# Nanobody replacements at the interface with a Burkholderiaceae metal ABC transporter ATPase

The target is a metal ABC transporter ATPase from Burkholderiaceae, possibly a single domain of it.

Target sequence: MGVGMQIAYLGFAGSAALEAEAGAQLVRLDRFRALISGCHLAIEALHTGNGRRAYDVRLDLITRGNELRPVQRCVGEDAKEAMCRAFTEAERALLALQNGQGKGTAATSPALEPGPHAHH

Starting nanobody, numbered sequentially along the chain rather than by an antibody scheme: EVQLVESGGGLVQAGGSLRLSCAASGFTFSSYAMYWYRQAPGKQRVVVASINKGGKTNRSNSVKGRFTISRDNAKNTVYLQMNSLKPEDTAVYYCARVKSLSGPGSGHWGQGTQVTVSS

The predicted pose of the binder on its target:
């Protein structure tokens, strides 16, 4: 039973290249399938004042309790790069949650917030 | 040809309720997951709730316990019941058809309906 993904492209049509990258990034979350059943990826094209396009990438994790839990937003002019950063943050948050559960104390902070800890 | 038309927005006092509707046409409604997004002034559009084709629902933490998404496939309509409204719920609400990864079709969203919650 794998982790599924829903995608929304806001302000642009998306591309096969973005679909391929999203699929590659989703593999990073498979080891957390006990915590999540899927994710929602939204990529929004932003209108800048100088005509350059930026992308706001938001990743919401779908917990086994049917909650959409946000991961820190990532913005950049390279949508693939911003997506990669979003999945890195999701992975860090899920690892921290998994390790915290092993210590027997549930955190009461907003779920899946990126922690200050960068060591895995 | 895909059309999504939101309705039911308006001005309401904090603590009040609204029910949003989204009438869909131009596609096989029962085959798609449907989402509600909202966009507050000066902010990006964010997901609020989702319902898949089998009726399973998800909600953002900010609306858990207050908002309920539902669908009526016979009427090609998705709903958002909003209870215990707060001023921070003030936004334009959009319904959207989204796609699965590697699935057919494209995303689509409607023109939105304004919800304003006064204190």
């Amino acid at each position: 039973m794998g982790v599924g993904m829903q995608i929304a492209y806001l302000g642009f049509a998306g591309s096969a290249a973005l679909e391929a990258e999203a699929g590659a990034q989703l593999v990073r979350l498979d080891r957390f399938r006990a915590l999540i059943s899927g994710c929602h990826l939204a990529i929004e094209a932003l209108h800048t004042g100088n005509g350059r396009r930026a992308y706001d990438v938001r990743l919401d994790l779908i917990t086994r309790g049917n909650e959409l839990r946000p991961v820190q937003r990532c913005v950049g002019e390279d949508a693939k790069e911003a997506m990669c950063r979003a999945f890195t943050e999701a992975e860090r948050a899920l690892l921290a949650l998994q390790n915290g559960q092993g210590k027997g104390t549930a955190a009461t902070s907003p779920a899946l917030e990126p922690g200050p800890h960068a060591h895995h | 040809e895909v059309q999504l038309v939101e309705s039911g927005g308006g001005l309401v006092q904090a603590g009040g309720s609204l029910r949003l509707s989204c009438a869909a046409s131009g596609f096989t409604f029962s085959s798609y997951a449907m989402y509600w997004y909202r966009q507050a002034p000066g902010k990006q559009r964010v997901v609020v709730a989702s319902i898949n084709k089998g009726g399973k629902t998800n909600r953002s933490n900010s609306v858990k316990g207050r908002f309920t998404i539902s669908r009526d496939n016979a009427k090609n309509t998705v709903y958002l019941q909003m209870n215990s409204l707060k001023p921070e719920d003030t936004a334009v609400y959009y319904c959207a058809r989204v796609k699965s990864l590697s699935g057919p079709g494209s995303g689509h969203w409607g023109q939105g309906t304004q919800v304003t919650v006064s204190s």

All structures and binding outcomes here are computed predictions, with no affinity measurements behind them.

## S to G at position 102

Replacing S with G at position 102, in CDR3, is predicted to boost binding. Both residues hydrogen bond to target E19 through the backbone, so that contact needs no side chain. Elsewhere, binder Y35 takes over from S100 in hydrogen bonding to target Q6, and the backbone of binder R45 gains a bond to target R58. Glycine's flexibility may let the loop settle more comfortably. This mutant becomes the current lead.

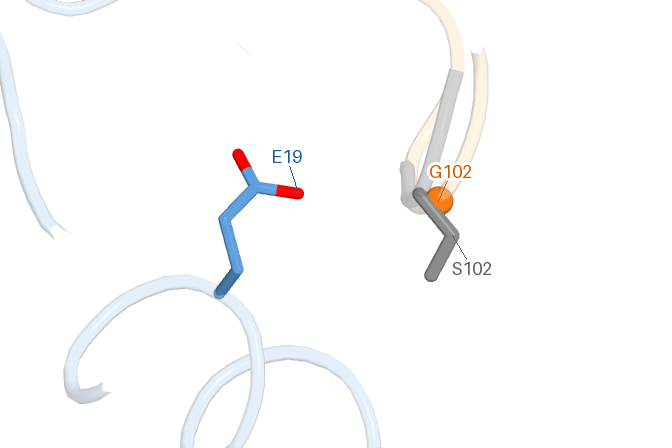
S to G at position 102, with the old side chain in gray, the new residue in orange and target E19 in blue. Only one of the repeated predictions is pictured each time, with dashes for its possible hydrogen bonds; the description keeps to bonds found in a majority of the models.

## T to P at position 57

With T to P at position 57, in CDR2, predicted binding is weaker than for the current lead. Either residue only grazes target N66, but the hydrogen bond to target Q6 shifts back from binder Y35 to S100. Proline restricts the backbone and may disturb how neighboring residues sit. The replacement is dropped.

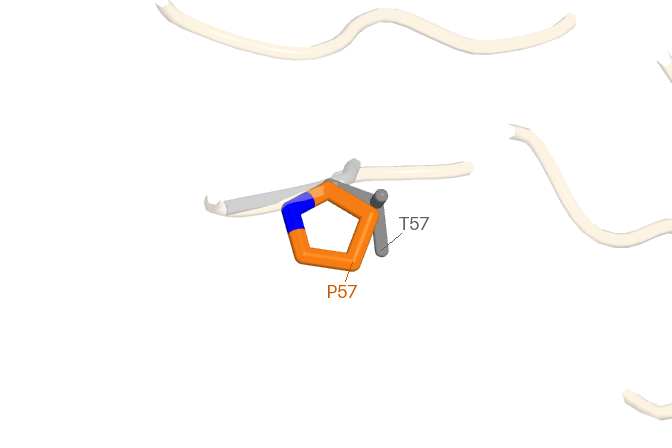
T to P at position 57, with no target residue near enough to be drawn.

## S to D at position 50

The mutant with S to D at position 50, in CDR2, is less likely to bind, by the model. Serine lightly contacts target L68, while aspartate brushes both I62 and L68, and binder Y35 loses its bond to target Q6. A charge beside these hydrophobic strand residues probably sheds water without compensation. S50 stays.

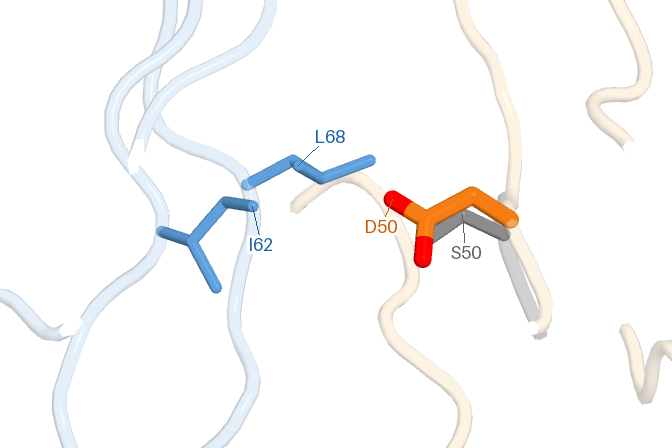
S to D at position 50, beside target I62 and L68.

## N to F at position 58

Changing N to F at position 58, in CDR2, is predicted to diminish binding. Asparagine rests against target N66 and L68, and phenylalanine extends this to I62. However, binder N61 no longer lies against target E67, and binder Y35 loses its bond to target Q6. The ring may gain its contact by displacing other parts of the interface, and it is not kept.

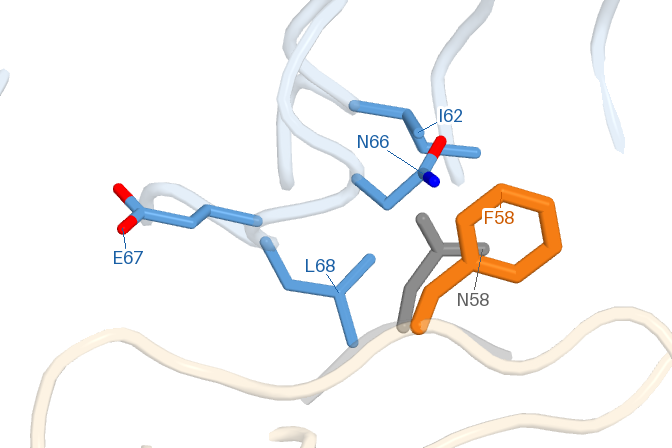
N to F at position 58, with target I62, N66, E67 and L68.

## S to T at position 100 and G to A at position 102

Predicted binding is much weaker when CDR3 carries both S to T at position 100 and G to A at position 102. In the current lead, S100 skims target M5 and Q6, and the G102 backbone bonds to target E19. The mutant cannot be placed reliably, so its contacts are unknown. The added methyl groups might hinder the loop's bound shape, but neither can be singled out. Both replacements are discarded.

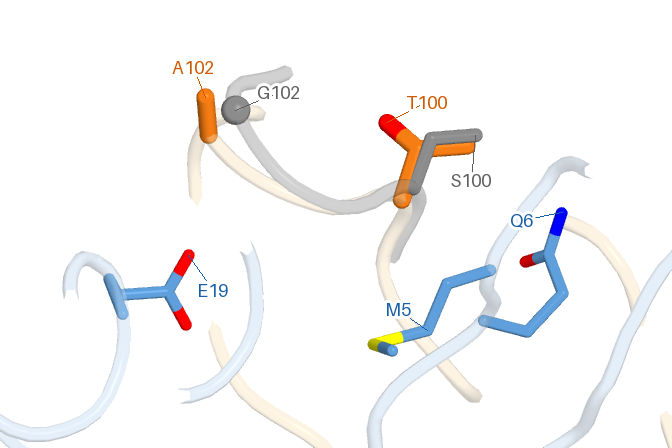
S to T at position 100 and G to A at position 102, with target M5, Q6 and E19.

## R to Y at position 59 and K to G at position 99

Together, R to Y at position 59 and K to G at position 99 are predicted to diminish binding sharply. In the current lead, R59 of CDR2 pairs its backbone with those of target N66 and L68. K99 of CDR3 does likewise with target I7 and forms a salt bridge with target E19. The pair thus alters separate anchoring points at once, and the model finds no dependable arrangement from which to apportion the loss. The current lead stands.

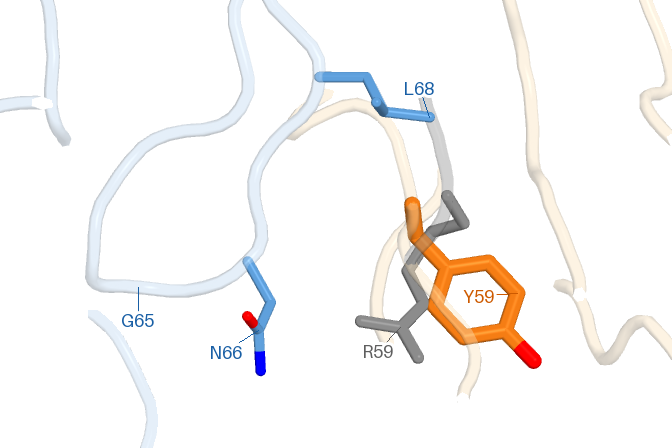
R to Y at position 59, with target G65, N66 and L68.

## R to H at position 59

R to H at position 59 makes the nanobody less likely to bind, by the model. Arginine's hydrogen bonds to the backbone of target N66 and L68 give way to glancing contacts with N66, E67 and L68. The bond from binder Y35 to target Q6 also disappears. The shorter, mostly neutral histidine seems unable to keep this stretch of CDR2 aligned with the target, so R59 remains.

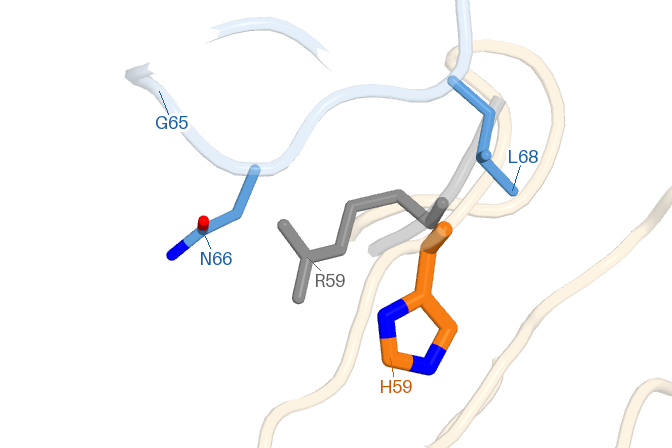
R to H at position 59, near target G65, N66 and L68.

## K to N at position 99

For K to N at position 99, predicted binding is far weaker. Lysine lies against target I7, shares backbone hydrogen bonding with it and reaches E19 on a target helix, whereas the mutant has no trustworthy bound structure. Asparagine lacks both the reach and the charge for that salt bridge, a likely reason for the loss. K99 is retained.

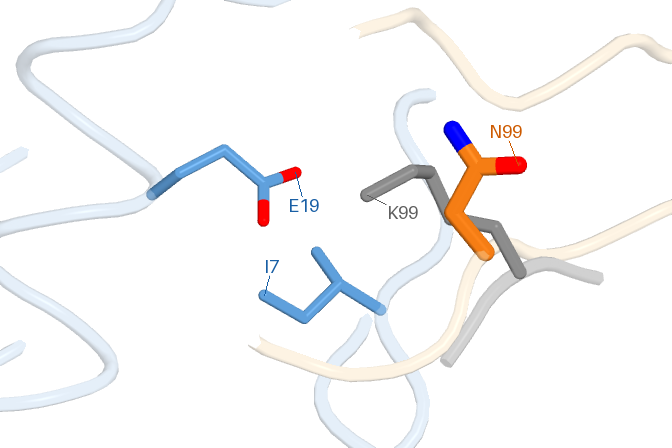
K to N at position 99, with target I7 and E19.

## A to L at position 33

Replacing A with L at position 33, in CDR1, is predicted to diminish binding. Alanine makes only marginal contact with target Q6, and the placement of the leucine mutant is uncertain. There may be too little room for a larger side chain, although no modelled contact confirms this. Alanine stays.

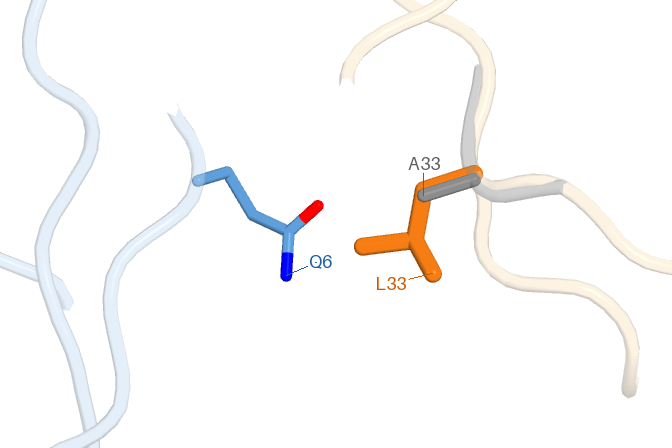
A to L at position 33, beside target Q6.

## S to D at position 100

With S to D at position 100, the nanobody is much more likely to bind, by the model. Aspartate, like serine, only skims target M5 and Q6, so the contacts do not explain the gain. Its short, charged side chain might stabilize the CDR3 conformation or improve longer-range electrostatics. This mutant, carrying D100 and G102, becomes the current lead.

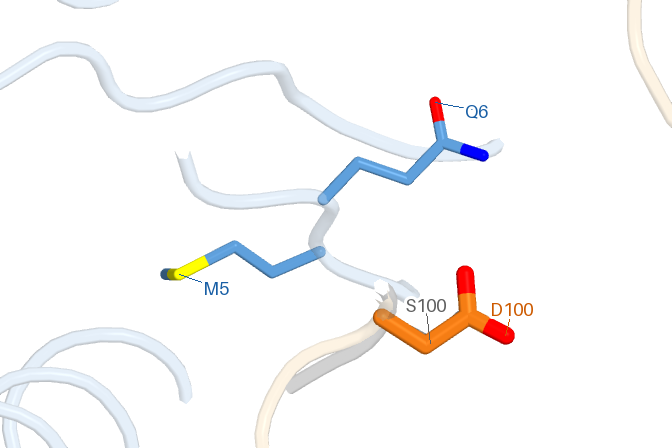
S to D at position 100, with target M5 and Q6.

## Y to I at position 35 and S to P at position 50

Combining Y to I at position 35 with S to P at position 50 leaves predicted binding far weaker. In the current lead, Y35 of CDR1 hydrogen bonds to target Q6 and rests against Q6 and H40, while binder S50 sits at the edge of target L68. No reliable complex emerges for the mutant. Loss of the tyrosine, backbone strain from proline or both could be responsible, and neither replacement is carried forward.

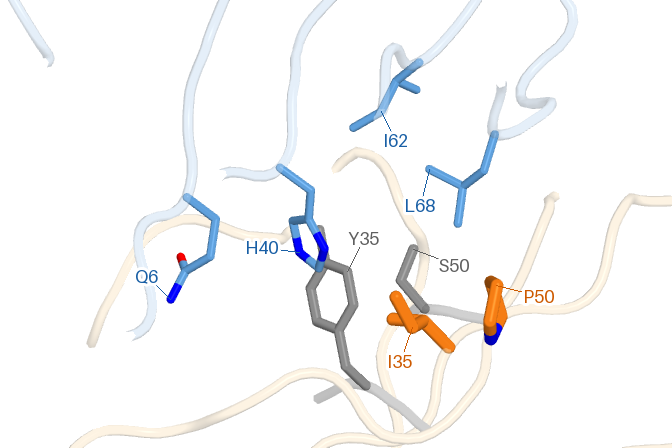
Y to I at position 35 and S to P at position 50, with target Q6, H40, I62 and L68.

## Y to R at position 35

Y to R at position 35 is predicted to diminish binding greatly. Arginine still lies against target H40, and it hydrogen bonds to H40 and the backbone of target Q6. Yet the tyrosine's packing against Q6 is gone, and binder framework residues Y37 and V47 lose their hold on H40. Arginine appears to engage the histidine at its neighbors' expense, whereas tyrosine lets them share it. Y35 is kept.

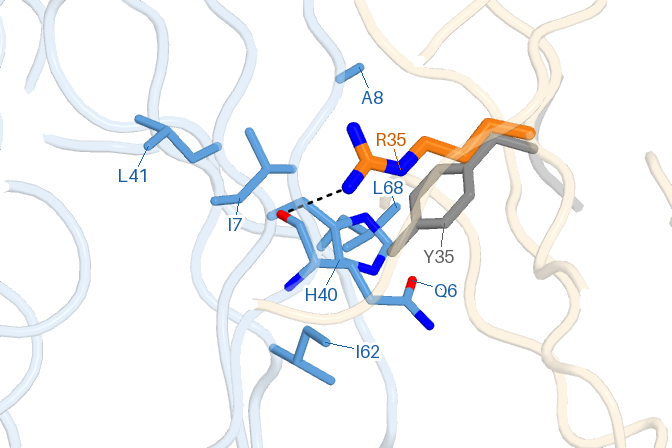
Y to R at position 35, with surrounding target residues including Q6 and H40.

## K to Y at position 56 and K to L at position 99

The mutant with K to Y at position 56 and K to L at position 99 is far less likely to bind, by the model. Its bound position is unresolved. In the current lead, K56 of CDR2 hardly reaches target N66, while K99 forms the salt bridge to target E19 that leucine cannot make. The earlier asparagine mutant makes position 99 the likelier cause, though this pair does not separate the effects. Both replacements are dropped.

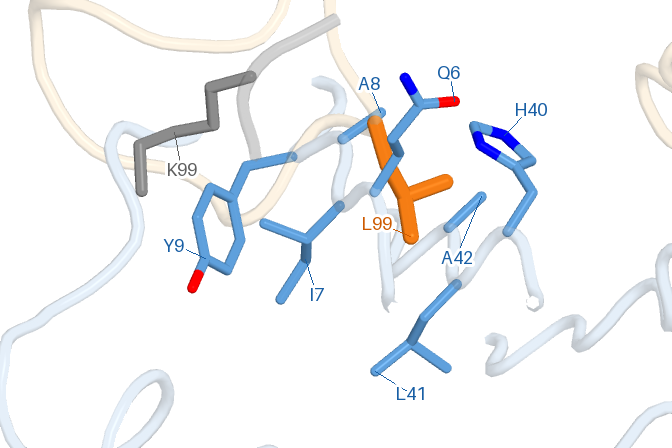
K to L at position 99, laid onto the current lead's pose, with target residues including Q6, I7, A8 and H40.

## N to V at position 58

Predicted binding is much weaker after N to V at position 58. Valine keeps asparagine's contacts with target N66 and L68 and adds I62 and E67. Binder K56 gains a hydrogen bond to target N66, while binder V47 loses contact with target D60. These changes do not readily explain so large a drop, but together with the phenylalanine mutant they suggest that a small polar residue suits this site better than a hydrophobic one. N58 remains.

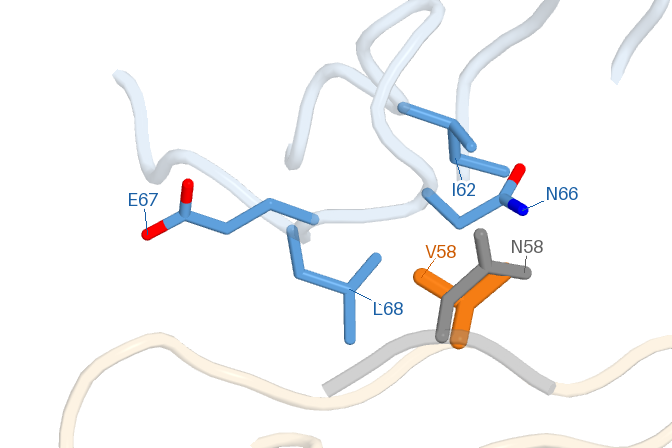
N to V at position 58, with target I62, N66, E67 and L68.

## R to Y at position 59

On its own, R to Y at position 59 is predicted to diminish binding. Tyrosine preserves the backbone pairing with target N66 and L68, but lacks arginine's packing against N66 and its side-chain bond to that residue's backbone. As with histidine, a ring may be a poor substitute for a flexible, positively charged chain. The current lead is unchanged.

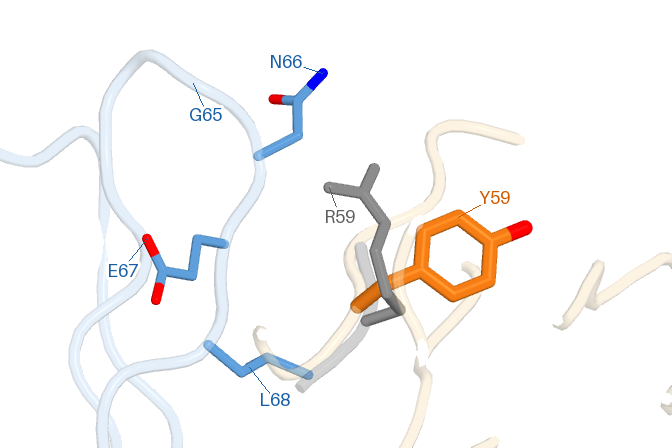
R to Y at position 59, with target G65, N66, E67 and L68.

## D to W at position 100

D to W at position 100 makes the nanobody much less likely to bind, by the model. Where aspartate only brushes target M5 and Q6, tryptophan presses against G4, M5 and Q6. The wider contact apparently fails to make up for what a small, acidic residue contributes to the loop. D100 stays.

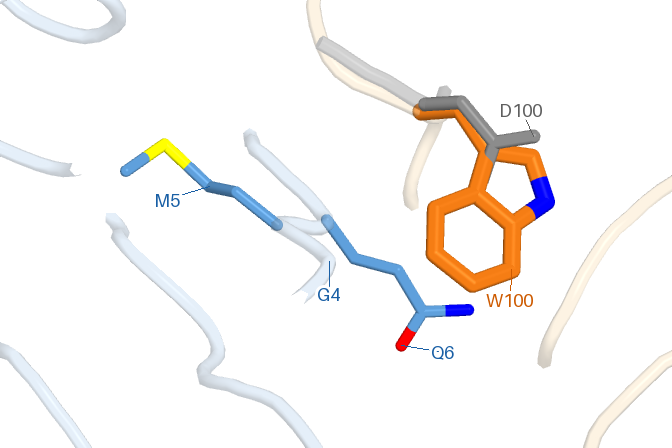
D to W at position 100, with target G4, M5 and Q6.

## T to S at position 57 and V to E at position 98

When T to S at position 57 accompanies V to E at position 98, predicted binding is far weaker. In the current lead, T57 grazes target N66, and V98 of CDR3 sits against target Q6. The model cannot settle on a placement for the mutant. Burying a charge against the target strand is a plausible cause, but neither replacement is tested alone, and neither is kept.

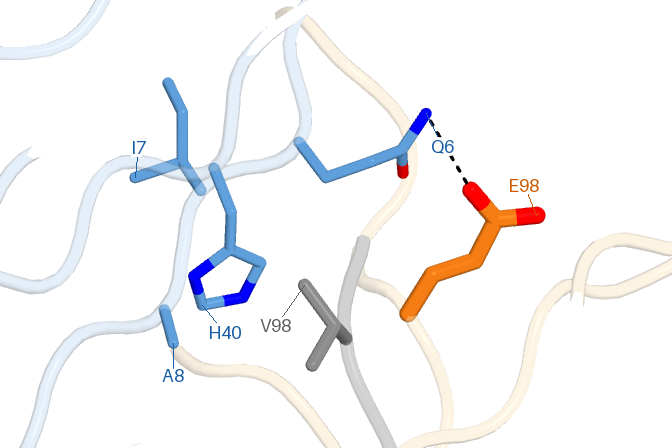
V to E at position 98, with target Q6, I7, A8 and H40.

## K to N at position 56 and G to S at position 107

Together, K to N at position 56 and G to S at position 107 are predicted to boost binding. Position 56 stays on the fringe of target N66. In CDR3, glycine has no consistent target contact, whereas serine rests against target A8 and hydrogen bonds to the backbone of target Y9. This extended grip may account for the gain, although a contribution from position 56 cannot be excluded. The double mutant becomes the current lead.

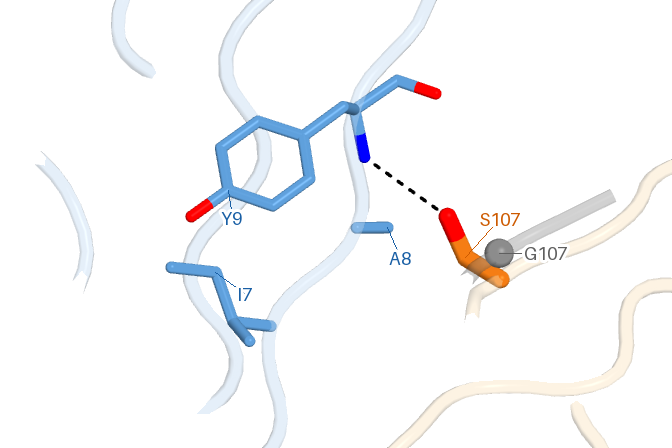
G to S at position 107, with target I7, A8 and Y9.

## R to K at position 59

R to K at position 59 leaves predicted binding essentially unchanged. Lysine keeps the backbone pairing with target N66 and L68 but not arginine's side-chain bond to the N66 backbone. That bond therefore seems dispensable, and length, flexibility or positive charge more likely separates these residues from histidine and tyrosine. The current lead keeps R59.

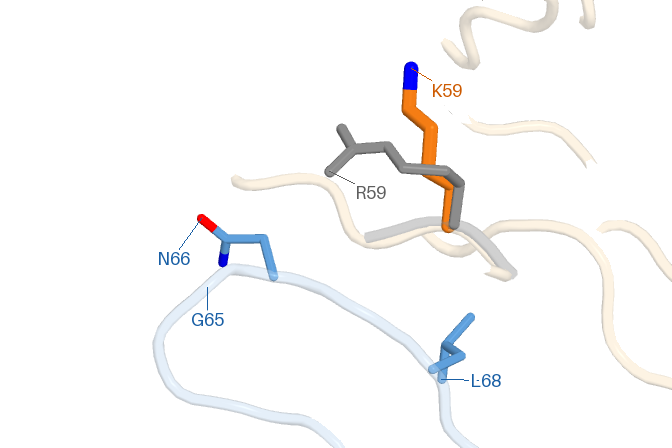
R to K at position 59, with target G65, N66 and L68.

## Final design and the target's preferences

The best design of the series carries K to N at position 56, S to D at position 100, S to G at position 102 and G to S at position 107. Its predicted binding is far stronger than that of the starting nanobody, and its interface is modelled with confidence.

Final sequence: EVQLVESGGGLVQAGGSLRLSCAASGFTFSSYAMYWYRQAPGKQRVVVASINKGGNTNRSNSVKGRFTISRDNAKNTVYLQMNSLKPEDTAVYYCARVKDLGGPGSSHWGQGTQVTVSS

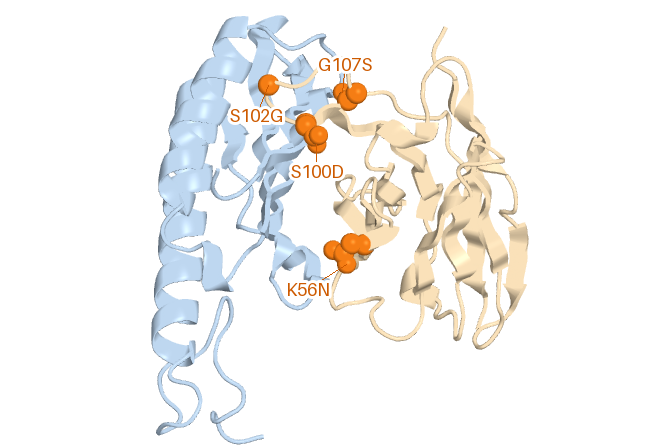
The whole final complex, with the target in pale blue, the binder in pale orange and side chains that differ from the start as orange spheres.

The predictions favor a binder that pairs its backbone with the target's strands in two regions. In CDR3, K99 and L101 pair with target I7 and M5, respectively, and a long, positive side chain at position 99 reaches target E19. The best design surrounds these with a compact hydrophobic V98, a small acidic D100 and a flexible G102. Its S107, assessed only alongside N56, joins binder W109 against target A8 and Y9. In CDR2, position 59 pairs with target N66 and L68 and does about equally well with arginine or lysine, while position 58 does best with asparagine among the residues tried.

Around target Q6 and H40, the predictions favor tyrosine at binder position 35, with binder Y37 sharing H40. Framework residues Q44, R45 and V47 add contacts with target R73, L10, and D60 and L68, respectively, though their preferences are untested.

The predictions disfavor removing K99, placing a ring at position 59, hydrophobic residues at position 58, bulk at positions 33 or 100, arginine at position 35, aspartate at position 50 and proline at position 57. Extra contact alone is a poor guide, since the mutants at positions 58 and 100 that touch more of the target all have weaker predicted binding.